Designing a minibinder against a Bacteroides uniformis oxidoreductase

The target was an SDR family NAD(P)-dependent oxidoreductase from Bacteroides uniformis.

Target sequence: MNNAGILNTDGLLRLKMEDAHRVMQVNYFAPLQITQGIVKLMLRSKSASIINVASIAALKPTVGNTVYGASKAALISMTTCWAKELASAKIRVNAVAPGYLDTDMSTSVDSKVMGQLVNDTSLKRLGTVEEVAKVVSFLASDDSSYIDGEVIKITGGYRI

Starting binder: MAIFAFAKDARRKRVSLPPDADDEEEFEAIFEYIVEHHVPPEEQEVYRRMFRAALRELRRRRRR

The predicted pose of the binder on its target:
Amino acid sequence: MNNAGILNTDGLLRLKMEDAHRVMQVNYFAPLQITQGIVKLMLRSKSASIINVASIAALKPTVGNTVYGASKAALISMTTCWAKELASAKIRVNAVAPGYLDTDMSTSVDSKVMGQLVNDTSLKRLGTVEEVAKVVSFLASDDSSYIDGEVIKITGGYRI
Amino acid sequence: MAIFAFAKDARRKRVSLPPDADDEEEFEAIFEYIVEHHVPPEEQEVYRRMFRAALRELRRRRRR
């Protein structure tokens, strides 16, 4: 087992600033810039909906999530801000905060860690992309017309 | 990524623009551009899968 690899990827003291900048560019600055452009197109619409994809790491960060968790928390803050600013234009803005999904199992997670993650859910399984997509579809539709500025956790009851 | 954007007014876009594309086609094109240029390659398929599933479900809701 490579203990140095685990320490190198997870801790504040080993965090590389180049990686921090890249995470913020991808998870924060790009979505911000893109949303500015998309809102201009939506101003012509009868109604519109923006759904930000955050993460449970924004709400309950763990070891190694310093930058990732912060980037996703920033999306939640932007969700509330944009919901207030864009309401008069009939653009609703909400976020989903997924927990661990079946796609997170794919390559780098130890089977013991994965077993613990599953065990920390009430539903005793990971979620699927399709389960998140159904919530996104609901938030995109008029069925959610009175939901604005909210963060919906999709975690199977994940704790800690 | 903060990038599922949906709008409901394809008729107004057609009136104001010469292109044949409806709102969903325009936002699909925007989504594909974003994924190609702003999503890390290893995450792109997850985002496409999520978007396409969401769009399929949204179309089902609108037909009711």
């Amino acid at each position: 087992m490579n203990n140095a690899g685990i320490l190198n990827t997870d801790g504040l003291l080993r965090l590389k600033m180049e990686d921090a900048h890249r995470v913020m560019q991808v998870n924060y600055f790009a979505p911000l810039q893109i949303t500015q452009g998309i809102v201009k197109l939506m101003l012509r619409s009868k109604s519109a909906s923006i759904i930000n994809v955050a993460s449970i790491a924004a709400l309950k960060p763990t070891v190694g999530n310093t930058v990732y968790g912060a980037s996703k928390a920033a999306l939640i803050s932007m969700t509330t801000c944009w919901a207030k600013e864009l309401a008069s234009a009939k653009i609703r803005v909400n976020a989903v905060a997924p927990g661990y999904l079946d796609t997170d199992m794919s390559t780098s997670v130890d089977s013991k860690v994965m077993g613990q993650l599953v065990n920390d859910t009430s539903l005793k399984r990971l979620g699927t992309v399709e389960e998140v997509a159904k919530v996104v579809s609901f938030l995109a539709s008029d069925d959610s017309s009175y939901i604005d500025g909210e963060v919906i956790k999709i975690t199977g009851g994940y704790r800690i | 990524m903060a990038i599922f954007a949906f709008a409901k007014d394809a008729r107004r876009k057609r009136v104001s623009l010469p292109p044949d594309a409806d709102d969903e086609e325009e936002f699909e094109a925007i989504f594909e551009y974003i994924v190609e240029h702003h999503v890390p390659p290893e995450e792109q398929e997850v985002y496409r899968r999520m978007f396409r599933a969401a769009l399929r479900e949204l179309r089902r809701r609108r037909r009711r």

Every structure and binding outcome here was computed, and none was measured.

Round 1. With D9F and E26Q, the binder was predicted to hold the target about as tightly. In a binder loop, F9 rested against target L41 and S45, where D9 had only skimmed the surface. On the first helix, Q26 lost E26's faint touch on target L41. We kept the starting design as the current lead.

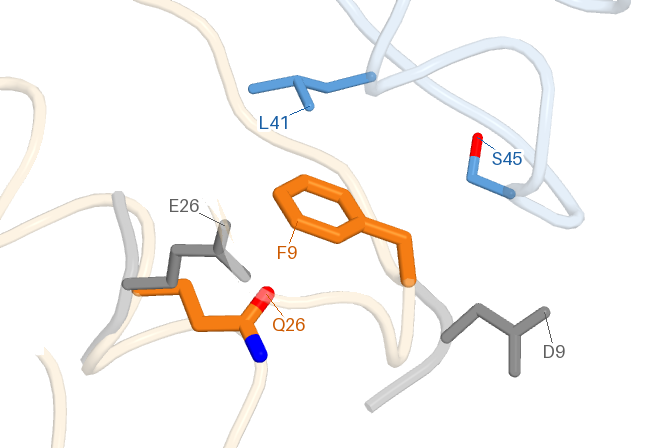
D9F and E26Q by target L41 and S45, with the old binder laid onto the new pose, old side chains gray, new ones orange and target residues blue. Here and below, any dashes link polar atoms that lie close in one sampled model; only those that persist from model to model count as bonds in the text.

Round 2. A5G, F6M, E26R and L58I together gave a far worse predicted binder, with no reliable placement. On the binder's strand, A5 had met target I38, while F6 had paired with the backbone of target S49 and covered I51 and A140. Binder L58, on the second helix, had also met A140. Flexible glycine and the lost ring may have loosened the strand, but no swap was isolated.

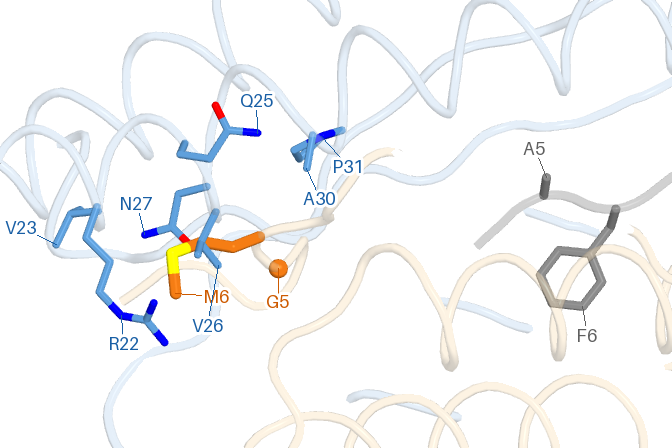
F6M and A5G, with the variant laid onto the earlier pose and target R22, V23, Q25, V26, N27, A30 and P31 drawn.

Round 3. Against the current lead, A2V, I3T, F4M and M50L came out stronger in prediction, and all were carried forward. On the strand, V2 gained backbone pairing with target V53, and T3's hydroxyl hydrogen-bonded to target N52. M4 kept F4's pairing with target I51 but gave up V136, while L50, on the second helix, covered the same hydrophobic patch as M50. Binder M1 also settled against target N52, L75 and M78. The longer pairing plausibly outweighed a lost salt bridge from binder R49 to target D102.

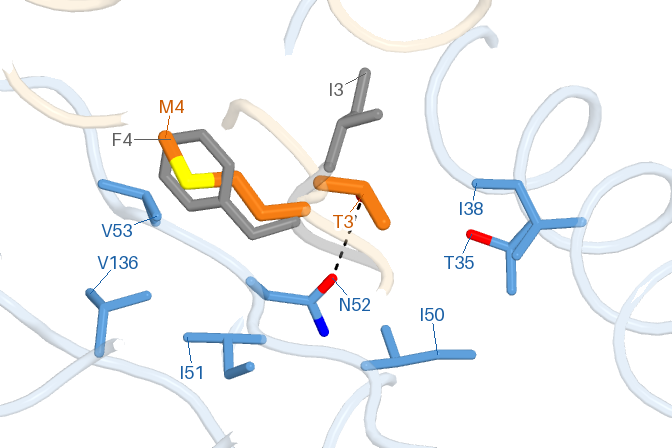
F4M and I3T among target I38, I51, N52, V53 and V136.

Round 4. For R11N and A53I, the binding outlook was likely positive, and we kept both. On the second helix, A53 had hardly reached target A133, whereas the larger I53 lay against both A133 and E130. Binder L50 now reached target V136 too. Since N11, in the loop, lost R11's backbone hydrogen bond to target R44, fuller helix packing seemed the likelier source of the gain.

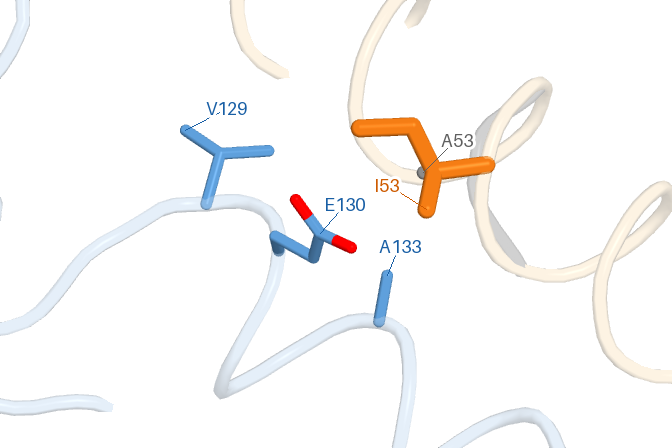
A53I beside target V129, E130 and A133.

Round 5. The short version for R14A and V46L was likely worse binding. Binder loop position 14 had no lasting contact either way. On the second helix, V46 had fitted against target I56 and T103; L46 traded T103 for the target's M1, and neighbouring binder Y47 came off I56. The longer side chain may have nudged the helix out of place.

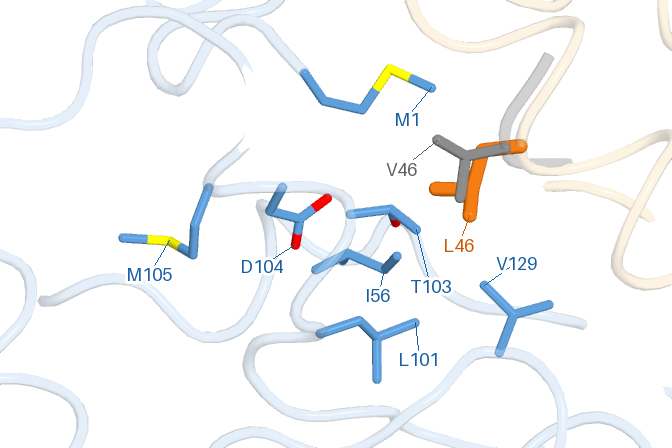
V46L with target M1, I56, T103 and nearby residues.

Round 6. Had R12Y and Y47L gone ahead, the current lead would have remained the better predicted binder by far. On the second helix, Y47 had lain against target I56 and hydrogen-bonded to its backbone. Leucine has no hydroxyl for that bond, and L47 lost touch altogether. Loop residue R12 had only grazed target R44, so I suspected position 47.

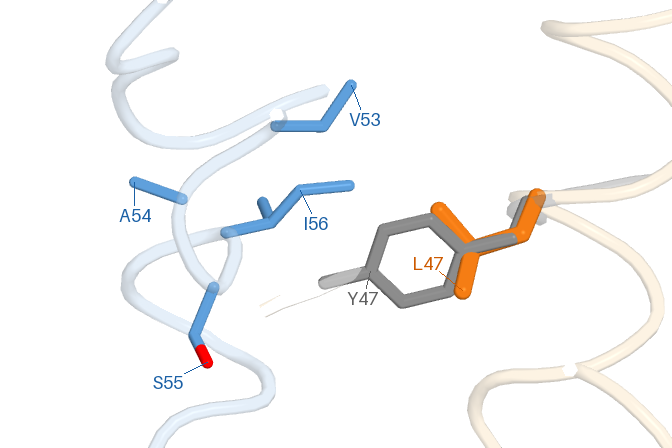
Y47L near target V53, A54, S55 and I56.

Round 7. With T3L and A7E, the binder was expected to bind far less tightly, and no dependable pose emerged. Both swaps lay on the strand, where T3 had hydrogen-bonded to target N52 and A7 had nestled against target A48. Leucine removed the hydroxyl, and glutamate brought bulk and charge to a small nonpolar contact. Either could have been responsible.

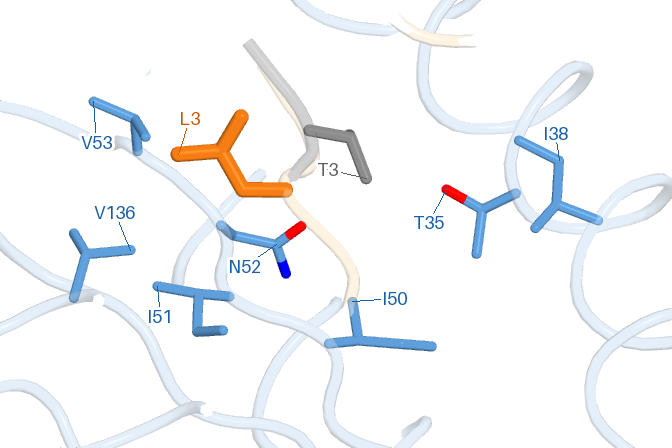
T3L among target T35, I38, I50, I51, N52 and V53.

Round 8. E42F, V46R, L50F and E57D, all on the second helix, made a far worse binder in the model, which could not place it with confidence. E42 and E57 had been marginal, but V46 had met target I56, and L50 had covered target V129, V132, A133 and V136. A long charged chain and a rigid ring may have crowded these hydrophobic sites.

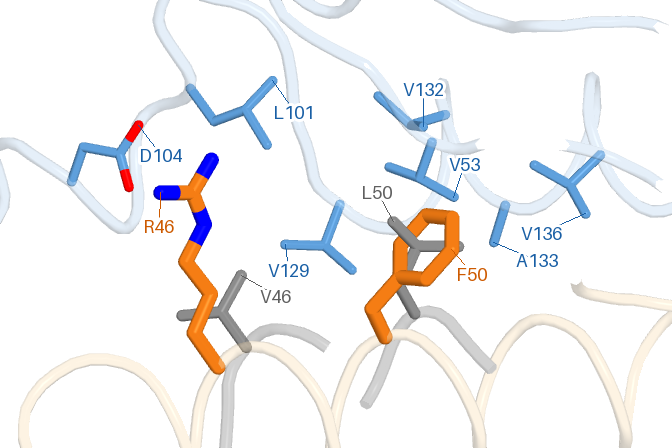
L50F and V46R with target L101, D104, V129, V132, A133 and V136.

Round 9. Set against the current lead, F6L, D9N, L50F and E57Q were predicted to be far weaker, with no trustworthy pose. Binder D9 and E57 had scarcely engaged the target. F6, however, had spanned target I51, V136 and A140, beside the patch under L50. Shrinking one hydrophobic anchor while enlarging the other may have spoiled the fit.

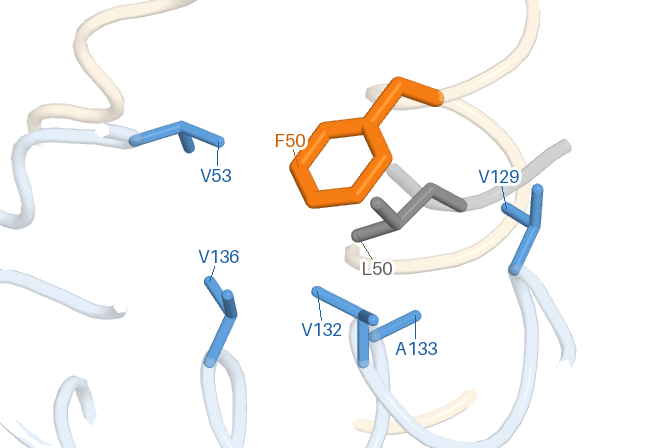
L50F by target V53, V129, V132, A133 and V136.

Round 10. The predicted outlook for A21M, D23S, H38Y and F51Y was positive, and this variant became the current lead. On the first helix, H38 had touched only target A30, while the larger ring of Y38 reached V26 and I34 as well. S23 lost D23's hydrogen bond to target S45, and binder positions 21 and 51 stayed off the interface. That made Y38 the most plausible contributor, though it was not tried alone.

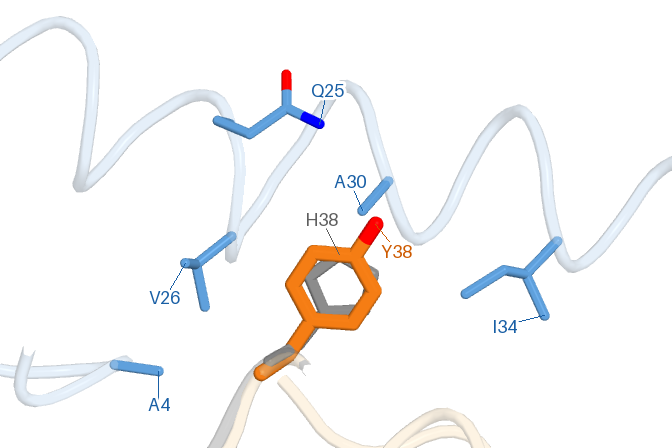
H38Y with target A4, Q25, V26, A30 and I34.

Round 11. In short, L50A and L58I meant likely much worse binding, and the binder found no convincing position. On the second helix, alanine probably left L50's hydrophobic patch underfilled. L58 had lain on target A140 and S141, with a backbone hydrogen bond to S137. Isoleucine branches closer to the backbone and may have fitted poorly there, as it might have in round 2.

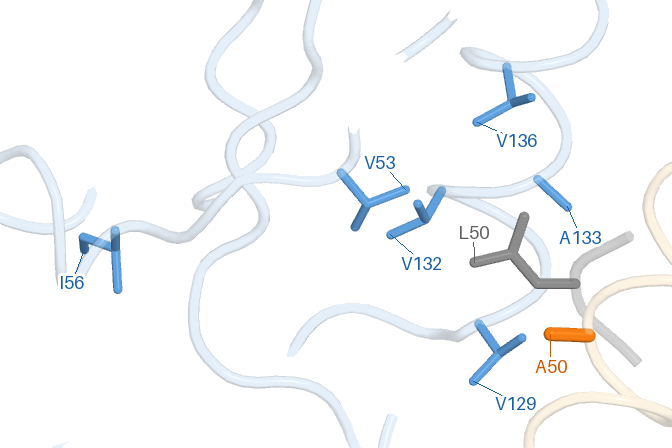
L50A with target V53, I56, V129, V132, A133 and V136.

Round 12. Adopting V2I, A10K, Y38K and R61V would have left the current lead far ahead in predicted binding, and the variant's placement was uncertain. Binder V2 had paired with target V53, while A10 had been peripheral. Lysine removed Y38's aromatic surface. Valine could replace neither R61's salt bridge to target D143 nor its hydrogen bond to S137. I suspected these last two swaps most.

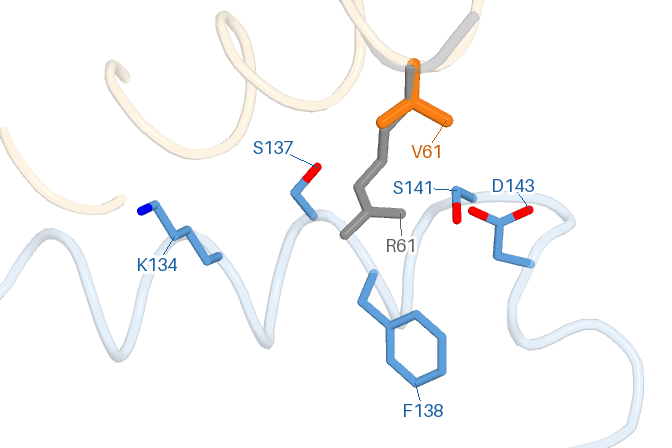
R61V near target K134, S137, F138, S141 and D143.

Round 13. With R14A and E26L, modelled binding was about as tight, and neither was kept. L26 lay on target L41, as E26 had by then, and A14 picked up target K40. Binder N11 gained backbone pairing with target L41, but binder K8 lost its pairing with K46 and S47. The gains and losses may have cancelled.

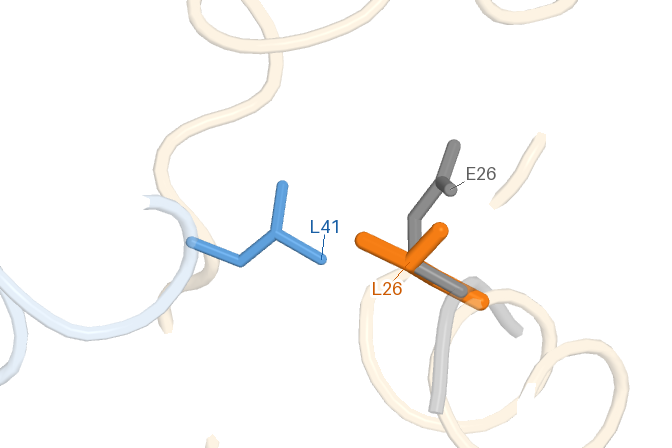
E26L beside target L41.

Round 14. R14A and A29R gave essentially no change in predicted binding, so the current lead stood. Neither binder position, in the loop or the first helix, held the target before or after. With R14A tolerated twice, V46L looked the likelier cause of the decline in round 5.

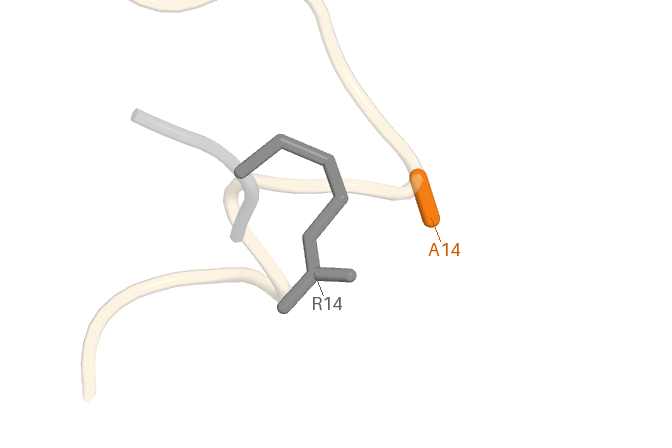
R14A, with the old binder laid onto the new pose and no target residue close enough to draw.

Round 15. Compared with the current lead, A5G, A7V, F27L and R62K were computed to be weaker. On the strand, G5 lost A5's contact with target I38, and V7 met target M42 and S45 instead of A48. On the first helix, L27 kept target L41 but exchanged M42 for I38. K62 lost only R62's faint touch on target A140. The reshuffled hydrophobic packing may have been less snug.

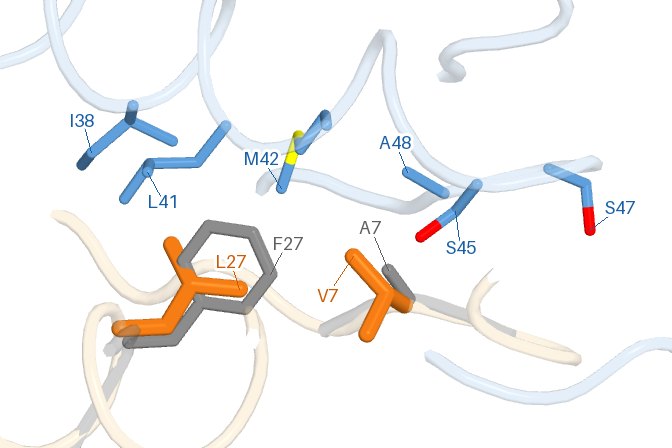
A7V and F27L among target I38, L41, M42, S45, S47 and A48.

Round 16. For E43D, R49N, L50F and I53S, the predicted outlook was strongly negative, with no credible pose. All lay on the second helix, where E43 had met target M105, R49 had formed a salt bridge with target E130, and I53 had covered E130 and A133. Shorter replacements probably fell short of these partners. L50F again accompanied a large loss, though always alongside other swaps.

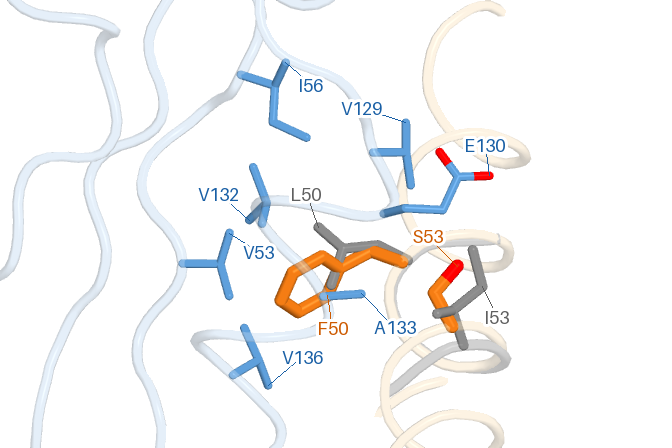
L50F and I53S, with the variant laid onto the earlier pose and target V129, E130, V132, A133 and V136 drawn.

The best design was the one from round 10, which combined the swaps of rounds 3, 4 and 10. It was predicted to bind far better than the start, with a confidently modelled interface.

Final binder: MVTMAFAKDANRKRVSLPPDMDSEEEFEAIFEYIVEHYVPPEEQEVYRRLYRIALRELRRRRRR

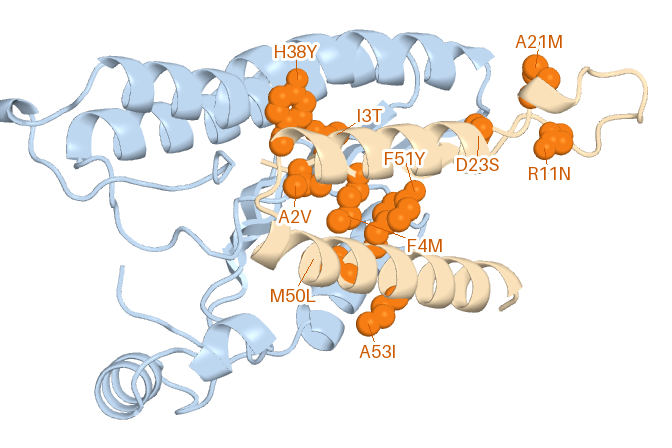
The final complex, with the target pale blue, the binder pale orange and side chains that differ from the start as orange spheres.

So what did this target want? The predictions favored a binder strand paired along target K46 to V53 through binder V2, M4, F6 and K8. They favored small side chains at 3, 5 and 7, with T3 finally resting on target I38, and an aromatic ring at 6. On the first helix, they favored aromatic F27 against target L41 and M42, and Y38 across target V26, A30 and I34.

On the second helix, they favored compact V46 and hydrogen-bonding Y47 at target I56, aliphatic L50 and I53 around target A133, and L58 by target A140. Salt bridges bordered these contacts, joining binder K8 to target D142, R49 to E130, and R61 and R64 to D143.

The predictions argued against glycine or a buried charge in the strand, extra bulk at 46, a ring or alanine at 50, isoleucine at 58, and removing the tyrosines at 38 and 47 or the arginines at 49 and 61. Binder positions 9, 14, 26 and 29 looked tolerant. Because swaps always came in groups, each single-position preference remained an inference.